Biochemist: The target is an HMA domain-containing protein from Candidatus Collierbacteria, possibly just one domain of it. The binder is a nanobody, numbered sequentially along the chain shown.
Target sequence: MKINNLSFLINDMHCKSCIKIIEATLSEIPGVKITDSDFKKKTVSITYNIDTTTPEILINTIKEIGYKAEIV
Starting binder sequence: QVQLQESGGGLVQPGGSLRLSCAASGSTGPLLLMGWYRQDPGKGRELVALIHDDGGARYAGSVKGRFTISRDNAKNTVYLEMSSLKPEDTAVYYCNAYEDRGDLLAERFWGQGTQVTVSS

Here is the predicted structure of the unmutated complex.
């Protein structure tokens, strides 16, 4: 099992409830754990299992709930 | 546990209008994001519209200008006003909501779906 770190910048989150929704959606993906989130910086950081998901799937998941994510 | 009940689906002619409703019950915390997805047979669910608890709304490009999402936070109900309906809008429409659980992760719930059929 191999774990990678990944941080997202999500500039279009503009409320604190946005971060809760993004965290919940990402946490539903097998092998994903939230390690940090910062509303002022507009960032969410995770670890993920490279055998179960990819950064592309994660970005698309965030897009499906109406946010644009960039890897930083 | 949150339960979502959709209503308002049906058969309508092209160019027609429908109003979907989805009432949430059984919540113990505020509902954050509510919205509508749709699914054609044999395909995955596609986003139609989302609305945040502050009223911020987002739409899929294919429905922008034709559909309007709104919500009544006092009733925990989300609405989708659909106009200028096309045969391509034929699908099962599913209500979706996230419940705020304080220090726990928010939880996502789905309704059972309501059929919208646009056919002459």
């Amino acid at each position: 099992m191999k774990i990678n770190n990944l941080s997202f910048l999500i500039n279009d989150m503009h409320c604190k409830s946005c971060i809760k929704i993004i965290e919940a959606t990402l946490s539903e993906i097998p092998g994903v754990k939230i390690t940090d989130s910062d509303f002022k910086k507009k960032t969410v950081s995770i670890t993920y299992n490279i055998d179960t998901t990819t950064p592309e799937i994660l970005i698309n998941t965030i897009k499906e709930i109406g946010y644009k994510a960039e890897i930083v | 546990q949150v339960q979502l009940q959709e209503s308002g689906g049906g058969l309508v002619q092209p160019g027609g209008s429908l109003r979907l409703s989805c009432a949430a019950s059984g919540s113990t915390g505020p509902l954050l994001l509510m919205g509508w997805y749709r699914q054609d047979p044999g395909k995955g669910r596609e986003l139609v519209a989302l609305i945040h608890d502050d009223g911020g709304a987002r739409y899929a490009g294919s429905v922008k200008g034709r559909f309007t999402i709104s919500r009544d936070n006092a009733k925990n109900t989300v609405y989708l006003e659909m106009s200028s309906l096309k045969p391509e809008d034929t699908a099962v429409y599913y209500c979706n909501a996230y419940e705020d659980r304080g220090d726990l992760l928010a939880e996502r719930f789905w309704g059972q779906g309501t059929q919208v059929t646009v056919s002459s």
Which surface is the binder meant to cover?

Structural biologist: Mostly helical residues of the target: Ser17, Cys18, Lys20, Ile21, Glu23, Ala24, Thr25, Ser27, Glu28, Glu64 and Ile65. Loops add Asp12, His14, Cys15, Gly66 and Tyr67. So there is a greasy patch around Ile21 and Ile65, with charged residues about it. The structures are predicted and the binding verdicts are computed from them, not measured, so real binding remains unknown.

Biochemist: Trial 1 is Arg58Lys, in CDR2. Arg58 hydrogen-bonds to the backbone of target Gly66 and packs against Gly66 and Tyr67. Does the edit give better affinity than the running best, here the starting design?

Structural biologist: No, about equal predicted affinity, so the starting design stays. Lys58 keeps the Gly66 contacts and gains a salt bridge with target Asp12, but loses the packing on Tyr67. Keeping the positive charge probably lets gain and loss balance.

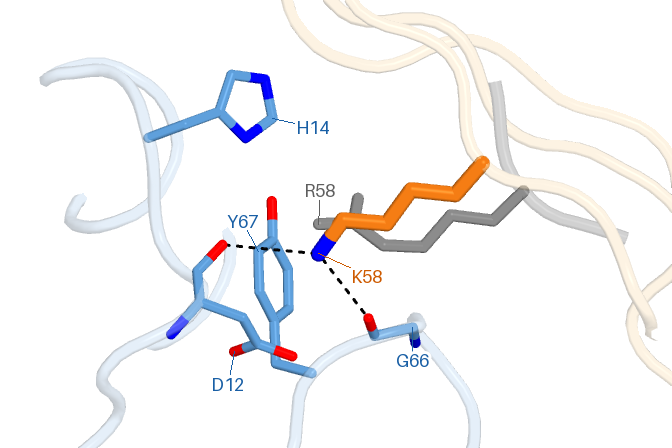
Arg58Lys in close-up, with the old side chain in gray, the new one in orange and target residues Asp12, His14, Gly66 and Tyr67 in blue. Each close-up shows one of several predicted models, with close polar atoms joined by dashes; the text counts only contacts that most of the models share.

Biochemist: Trial 2 is Leu32Tyr, in CDR1. Leu32 packs against target Ser17, Lys20 and Ile21. Is the variant a tighter or a looser binder than the running best?

Structural biologist: Looser, by prediction; the running best is unchanged. The model gives Tyr32 no reliable placement, so its contacts can't be read. The larger, more polar ring may suit this spot less well than leucine.

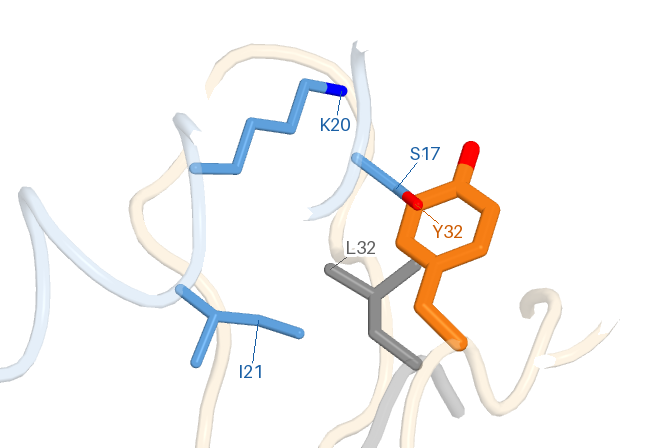
Leu32Tyr in close-up, with target residues Ser17, Lys20 and Ile21.

Biochemist: Trial 3 joins Gly56Val + Tyr98Phe. Gly56, in CDR2, has no steady target contact. Tyr98, in CDR3, packs on target Ile21 and Ala24 and hydrogen-bonds to Thr25. In short, what is the expected effect on binding?

Structural biologist: Expected to enhance it greatly, and the pair becomes the running best. Val56 now packs on target His14. Phe98 keeps Ile21 and Ala24 but gives up the Thr25 hydrogen bond, which binder Arg108 picks up. Binder Asp53 loses its hydrogen bond to Ser17. More nonpolar surface may help, but the trial can't divide the credit between the edits.

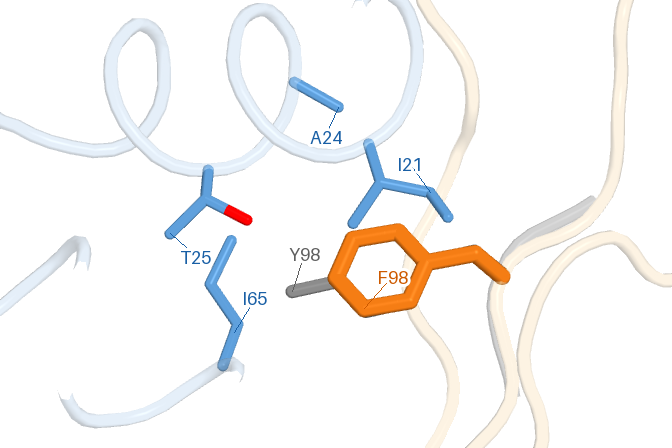
Tyr98Phe in close-up, with target residues Ile21, Ala24, Thr25 and Ile65.

Biochemist: Trial 4 is Val56Ser, at the CDR2 residue now packing on His14. Does it raise, lower or preserve binding to the target?

Structural biologist: It lowers predicted binding, so Val56 stays. Ser56 makes no steady target contact. The likely reason is that serine is too small and polar to replace valine's packing on His14.

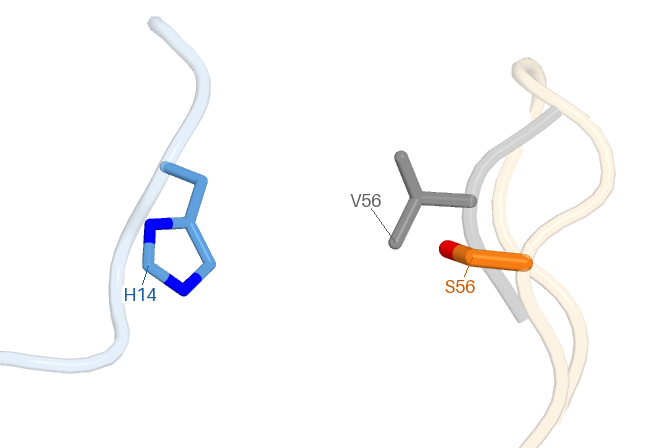
Val56Ser in close-up, with target residue His14.

Biochemist: Trial 5 is Phe98Trp, in CDR3, where Phe98 packs on target Ile21 and Ala24. Does this edit give better affinity than the running best?

Structural biologist: No, poorer predicted affinity; Phe98 is kept. Trp98 holds both contacts and adds Thr25, while binder Leu105 gains Ala24. But Arg108 loses its hydrogen bond to Thr25. Perhaps the bulkier ring displaces that bond, so more packing is not automatically a gain.

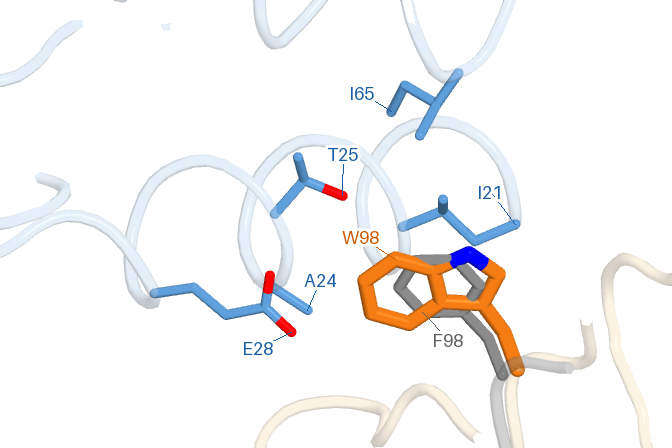
Phe98Trp in close-up, with target residues Ile21, Ala24, Thr25, Glu28 and Ile65.

Biochemist: Trial 6 is Ala106Ser, in CDR3. Ala106 only grazes target Lys20 and Ala24. Tighter or looser than the running best?

Structural biologist: Looser, by prediction, and the running best stands. Ser106 grazes the same two residues, so the contacts don't explain the drop.

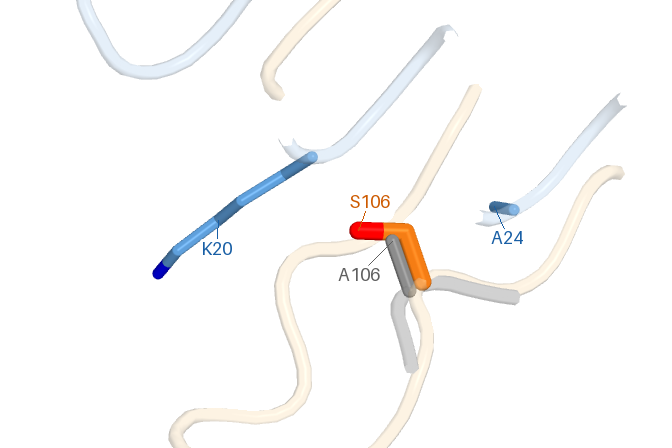
Ala106Ser in close-up, with target residues Lys20 and Ala24.

Biochemist: Trial 7 is Arg108Gln, in CDR3. Arg108 forms a salt bridge with target Glu28, packs on it, and hydrogen-bonds to Thr25. What is the expected effect of the edit?

Structural biologist: Expected to diminish binding, so Arg108 remains. Gln108 keeps only a hydrogen bond to Glu28. Glutamine is neutral, and losing the charge pairing with Glu28 is a plausible cause.

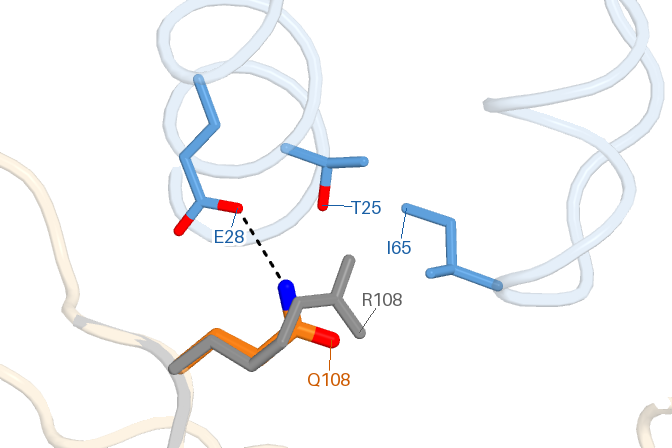
Arg108Gln in close-up, with target residues Thr25, Glu28 and Ile65.

Biochemist: Trial 8 joins Asp54His + Ala106Glu. Asp54, in CDR2, hydrogen-bonds to target His14; Ala106 grazes Lys20 and Ala24. Do the edits raise, lower or preserve binding?

Structural biologist: They lower it greatly, by prediction, and neither is carried forward. Neither new side chain has a dependable position in the model, so there are no new contacts to interpret. Losing the acid that meets His14 may contribute, but the two effects can't be separated.

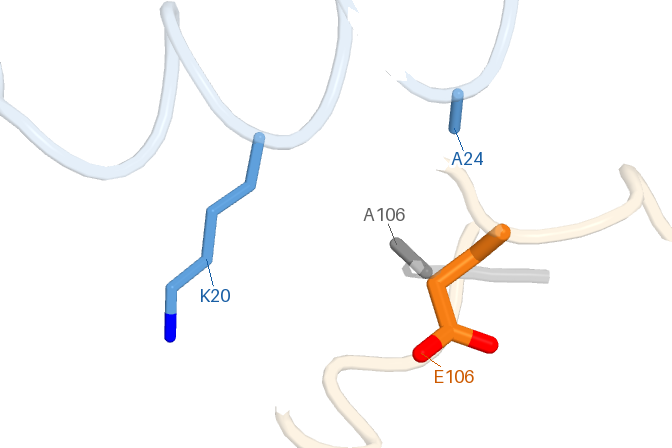
Ala106Glu in close-up, laid onto the earlier design's pose, with target residues Lys20 and Ala24.

Biochemist: Trial 9 is Gly102Trp, in CDR3, where Gly102 has only slight contact with target Lys20. Does it improve affinity over the running best?

Structural biologist: No, about equal predicted affinity; Gly102 stays. Trp102 also makes only slight contact with Lys20. The large ring seems to find little to pack against here.

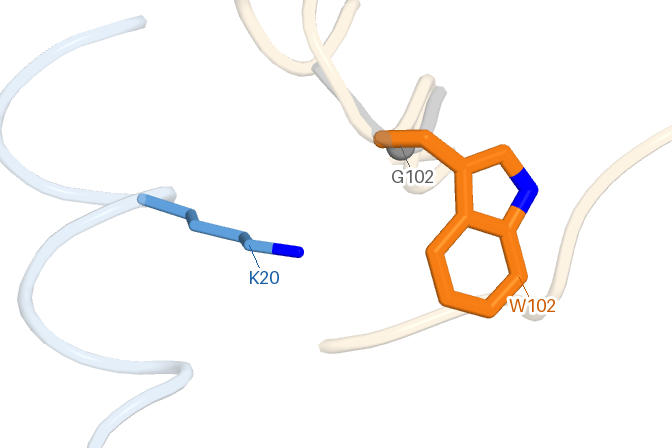
Gly102Trp in close-up, with target residue Lys20.

Biochemist: Trial 10 joins Asp100Leu + Leu105Val, both in CDR3. Asp100 forms a salt bridge with target Lys20, and Leu105 packs on Glu23. Is the variant tighter or looser?

Structural biologist: Looser, by prediction, so both original residues stay. Leu100 merely grazes Lys20, and Val105 has no steady contact. The backbone of binder Leu104 gains a hydrogen bond to Lys20, while Leu32 stops packing there. Loss of the charge pair and of leucine's reach could both matter; the trial can't apportion blame.

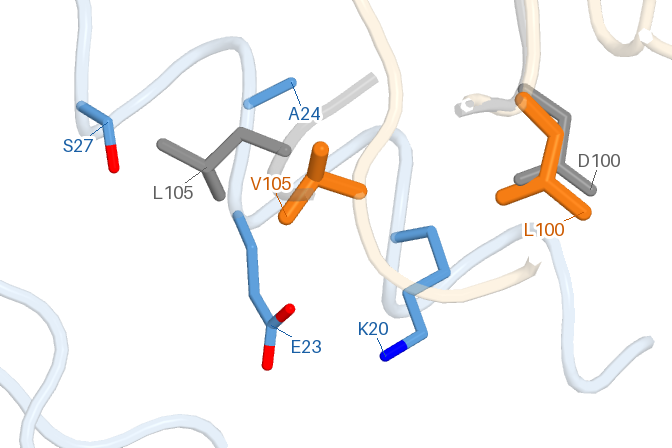
Asp100Leu and Leu105Val in close-up, with target residues Lys20, Glu23, Ala24 and Ser27.

Biochemist: Trial 11 is Leu33Arg, in CDR1. Leu33 packs on target Ile21. What is the expected effect on binding?

Structural biologist: Expected to enhance it greatly, and Arg33 enters the running best. It still packs on Ile21 and adds hydrogen bonds to the backbone of Ile65 and to Tyr67. Binder His52 gains Cys18, though Leu50 loses Ile65, Arg58 loses its packing on Gly66, and Arg108 loses its bond to Thr25. Arginine probably pays because it is long enough to pack and polar enough to hydrogen-bond.

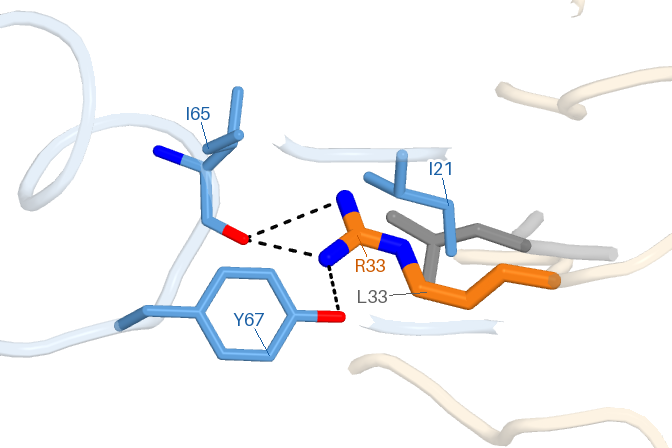
Leu33Arg in close-up, with target residues Ile21, Ile65 and Tyr67.

Biochemist: Trial 12 is Val56Ile, at the CDR2 position packing on His14. Does it raise, lower or preserve binding?

Structural biologist: It preserves predicted binding, and Val56 stays. Ile56 packs on His14 just as valine does. The two are similar nonpolar side chains, so a tie is unsurprising.

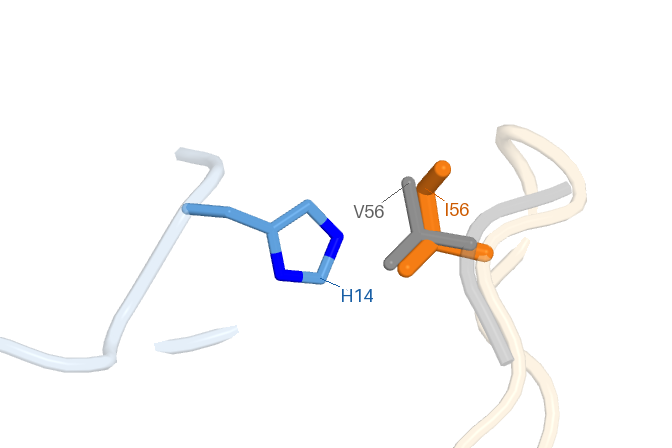
Val56Ile in close-up, with target residue His14.

Biochemist: Trial 13 is Val56Phe, again replacing the valine that packs on His14. Does it give better affinity than the running best?

Structural biologist: No, about equal predicted affinity, so valine stays. Phe56 also packs on His14. Nearby, His52 exchanges its hydrogen bond to Tyr67 for one to Ser17, Arg33 loses Tyr67, and Leu32 loses Ile21. The nonpolar contact seems to matter more here than the side chain's size.

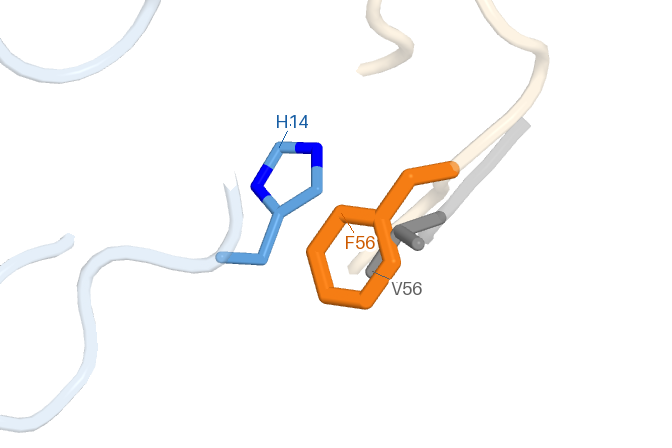
Val56Phe in close-up, with target residue His14.

Biochemist: Trial 14 is Arg108Leu. In the running best, Arg108 forms a salt bridge with Glu28. Tighter or looser?

Structural biologist: Much looser, by prediction; Arg108 stays. Leu108 has no steady target contact. Binder Leu105 also loses Glu23, and Arg58 trades Tyr67 for Asp12. A nonpolar side chain can't pair with Glu28's charge, the likeliest reason for the fall.

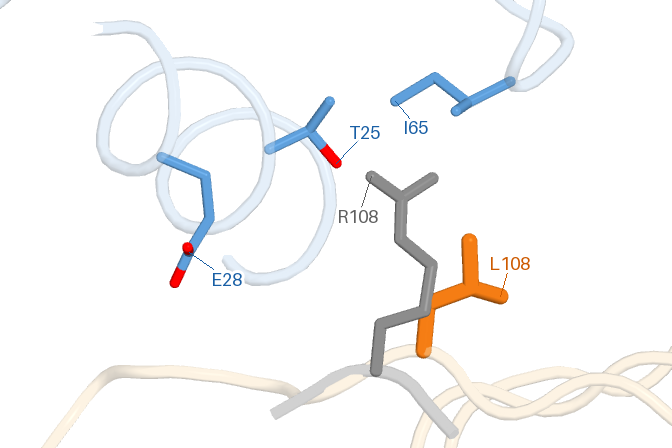
Arg108Leu in close-up, with target residues Thr25, Glu28 and Ile65.

Biochemist: Trial 15 is Leu105Thr, in CDR3, where Leu105 packs on Glu23. What is the expected effect?

Structural biologist: Expected to diminish binding, so Leu105 stays. Thr105 leaves Glu23 and just grazes Lys20. Leu32 loses Ile21, and Arg58 loses contacts with His14 and Tyr67. Threonine is shorter and more polar, which probably costs the packing.

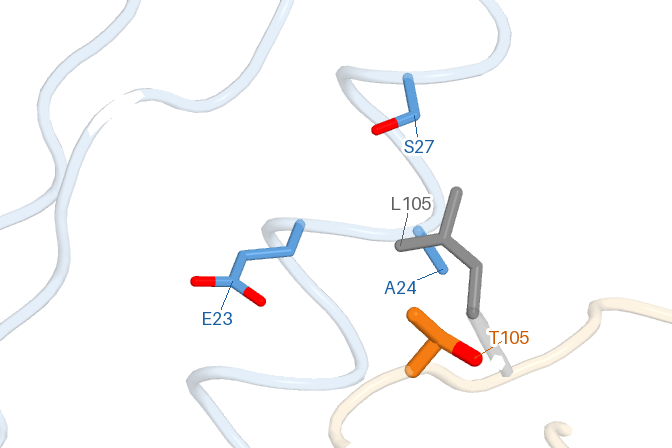
Leu105Thr in close-up, with target residues Glu23, Ala24 and Ser27.

Biochemist: Trial 16 is His52Tyr, in CDR2. His52 packs on target His14, Cys18 and Tyr67, and hydrogen-bonds to Tyr67. Does the edit raise, lower or preserve binding?

Structural biologist: It raises predicted binding, and Tyr52 joins the running best. It keeps His14, Cys18 and the Tyr67 hydrogen bond, and exchanges packing on Tyr67 for packing on Ile21. Asp100 now also packs on Lys20. In return, Arg33 loses Tyr67, and Arg58 loses Asp12 and the Gly66 backbone. Tyrosine's larger ring, still able to hydrogen-bond, may be what helps.

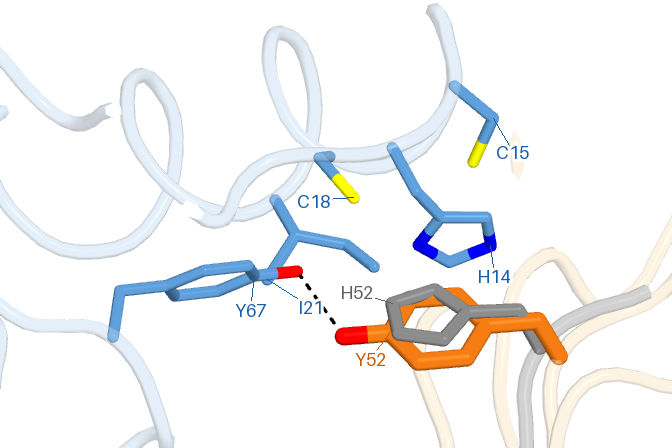
His52Tyr in close-up, with target residues His14, Cys15, Cys18, Ile21 and Tyr67.

Biochemist: Trial 17 joins Arg33Ile + Tyr52Gly. Arg33 packs on Ile21 and hydrogen-bonds to the Ile65 backbone; Tyr52 has the contacts just described. Does the pair give better affinity?

Structural biologist: No, much poorer predicted affinity, so both residues stay. Ile33 keeps only Ile21, and Gly52 has no steady contact. Leu50 regains Ile65, and Arg58 regains Gly66 and Tyr67, evidently without compensating. Lost hydrogen bonds and a lost aromatic ring are likely causes, but their shares are unknown.

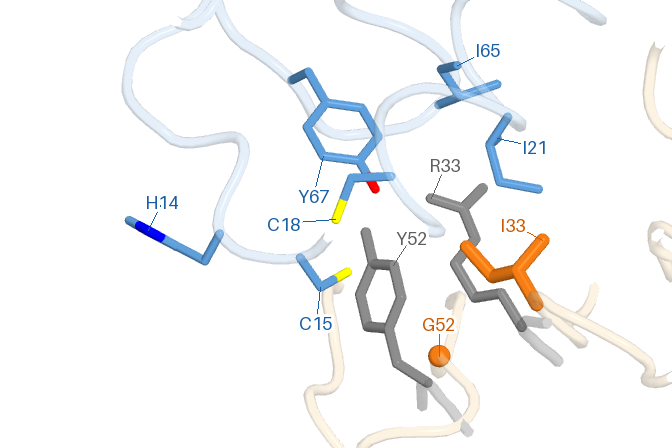
Arg33Ile and Tyr52Gly in close-up, with target residues His14, Cys15, Cys18, Ile21, Ile65 and Tyr67.

Biochemist: Trial 18 is Arg33Trp alone, with the same Arg33 contacts at stake. Tighter or looser than the running best?

Structural biologist: Much looser, by prediction; Arg33 stays. Trp33 packs on both Ile21 and Ile65 but loses the hydrogen bond to the Ile65 backbone. Tyr52 adds Tyr67, and Arg58 adds Asp12. Since packing grows while predicted binding falls, arginine's polar end is probably what counts.

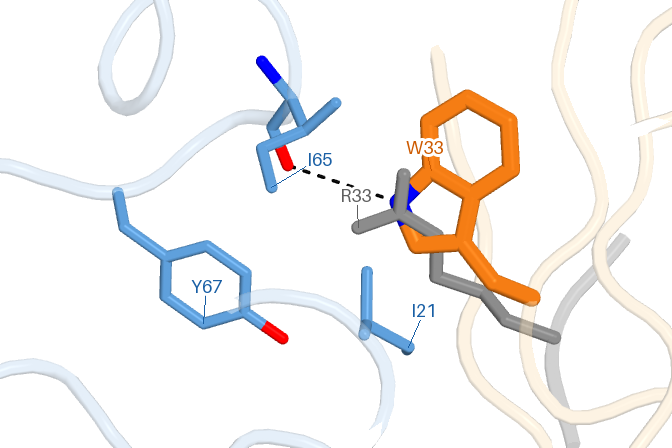
Arg33Trp in close-up, with target residues Ile21, Ile65 and Tyr67.

Biochemist: Which design is the overall best?

Structural biologist: The one from trial 16, which carries Leu33Arg, His52Tyr, Gly56Val and Tyr98Phe. It is predicted to bind far better than the starting design.
Final binder sequence: QVQLQESGGGLVQPGGSLRLSCAASGSTGPLLRMGWYRQDPGKGRELVALIYDDGVARYAGSVKGRFTISRDNAKNTVYLEMSSLKPEDTAVYYCNAFEDRGDLLAERFWGQGTQVTVSS

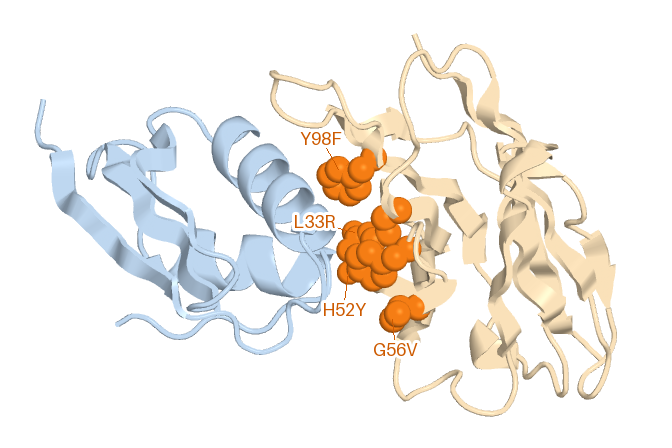
The whole final complex, with the target in pale blue, the binder in pale orange and the side chains that differ from the start as orange spheres.

Biochemist: What does this target want from a binder?

Structural biologist: The predictions favor a nonpolar core edged with well-placed polar groups. At 33, they favor arginine, which packs on Ile21 and reaches the Ile65 backbone; leucine and tryptophan both fare worse. At 52, tyrosine beats histidine, spanning His14, Cys18 and Ile21 while bonding to Tyr67. At 56, valine, isoleucine and phenylalanine do equally well against His14, but serine does not.

In CDR3, keep a positive charge at 108 to face Glu28: glutamine is worse, leucine much worse. Keep leucine at 105 for Glu23, since threonine loses that packing. At 98, phenylalanine beats tryptophan, though its advantage over tyrosine was never isolated. Leucine at 32 and alanine at 106 are better left alone, the latter for reasons the contacts don't show.

Some positions are tolerant: lysine matches arginine at 58 in the starting design, and tryptophan matches glycine at 102. Asp54 and Asp100 meet His14 and Lys20 and look worth keeping, but each was changed only alongside another residue, so that advice is tentative. Above all, avoid trading a charge pair or hydrogen bond for bulk alone.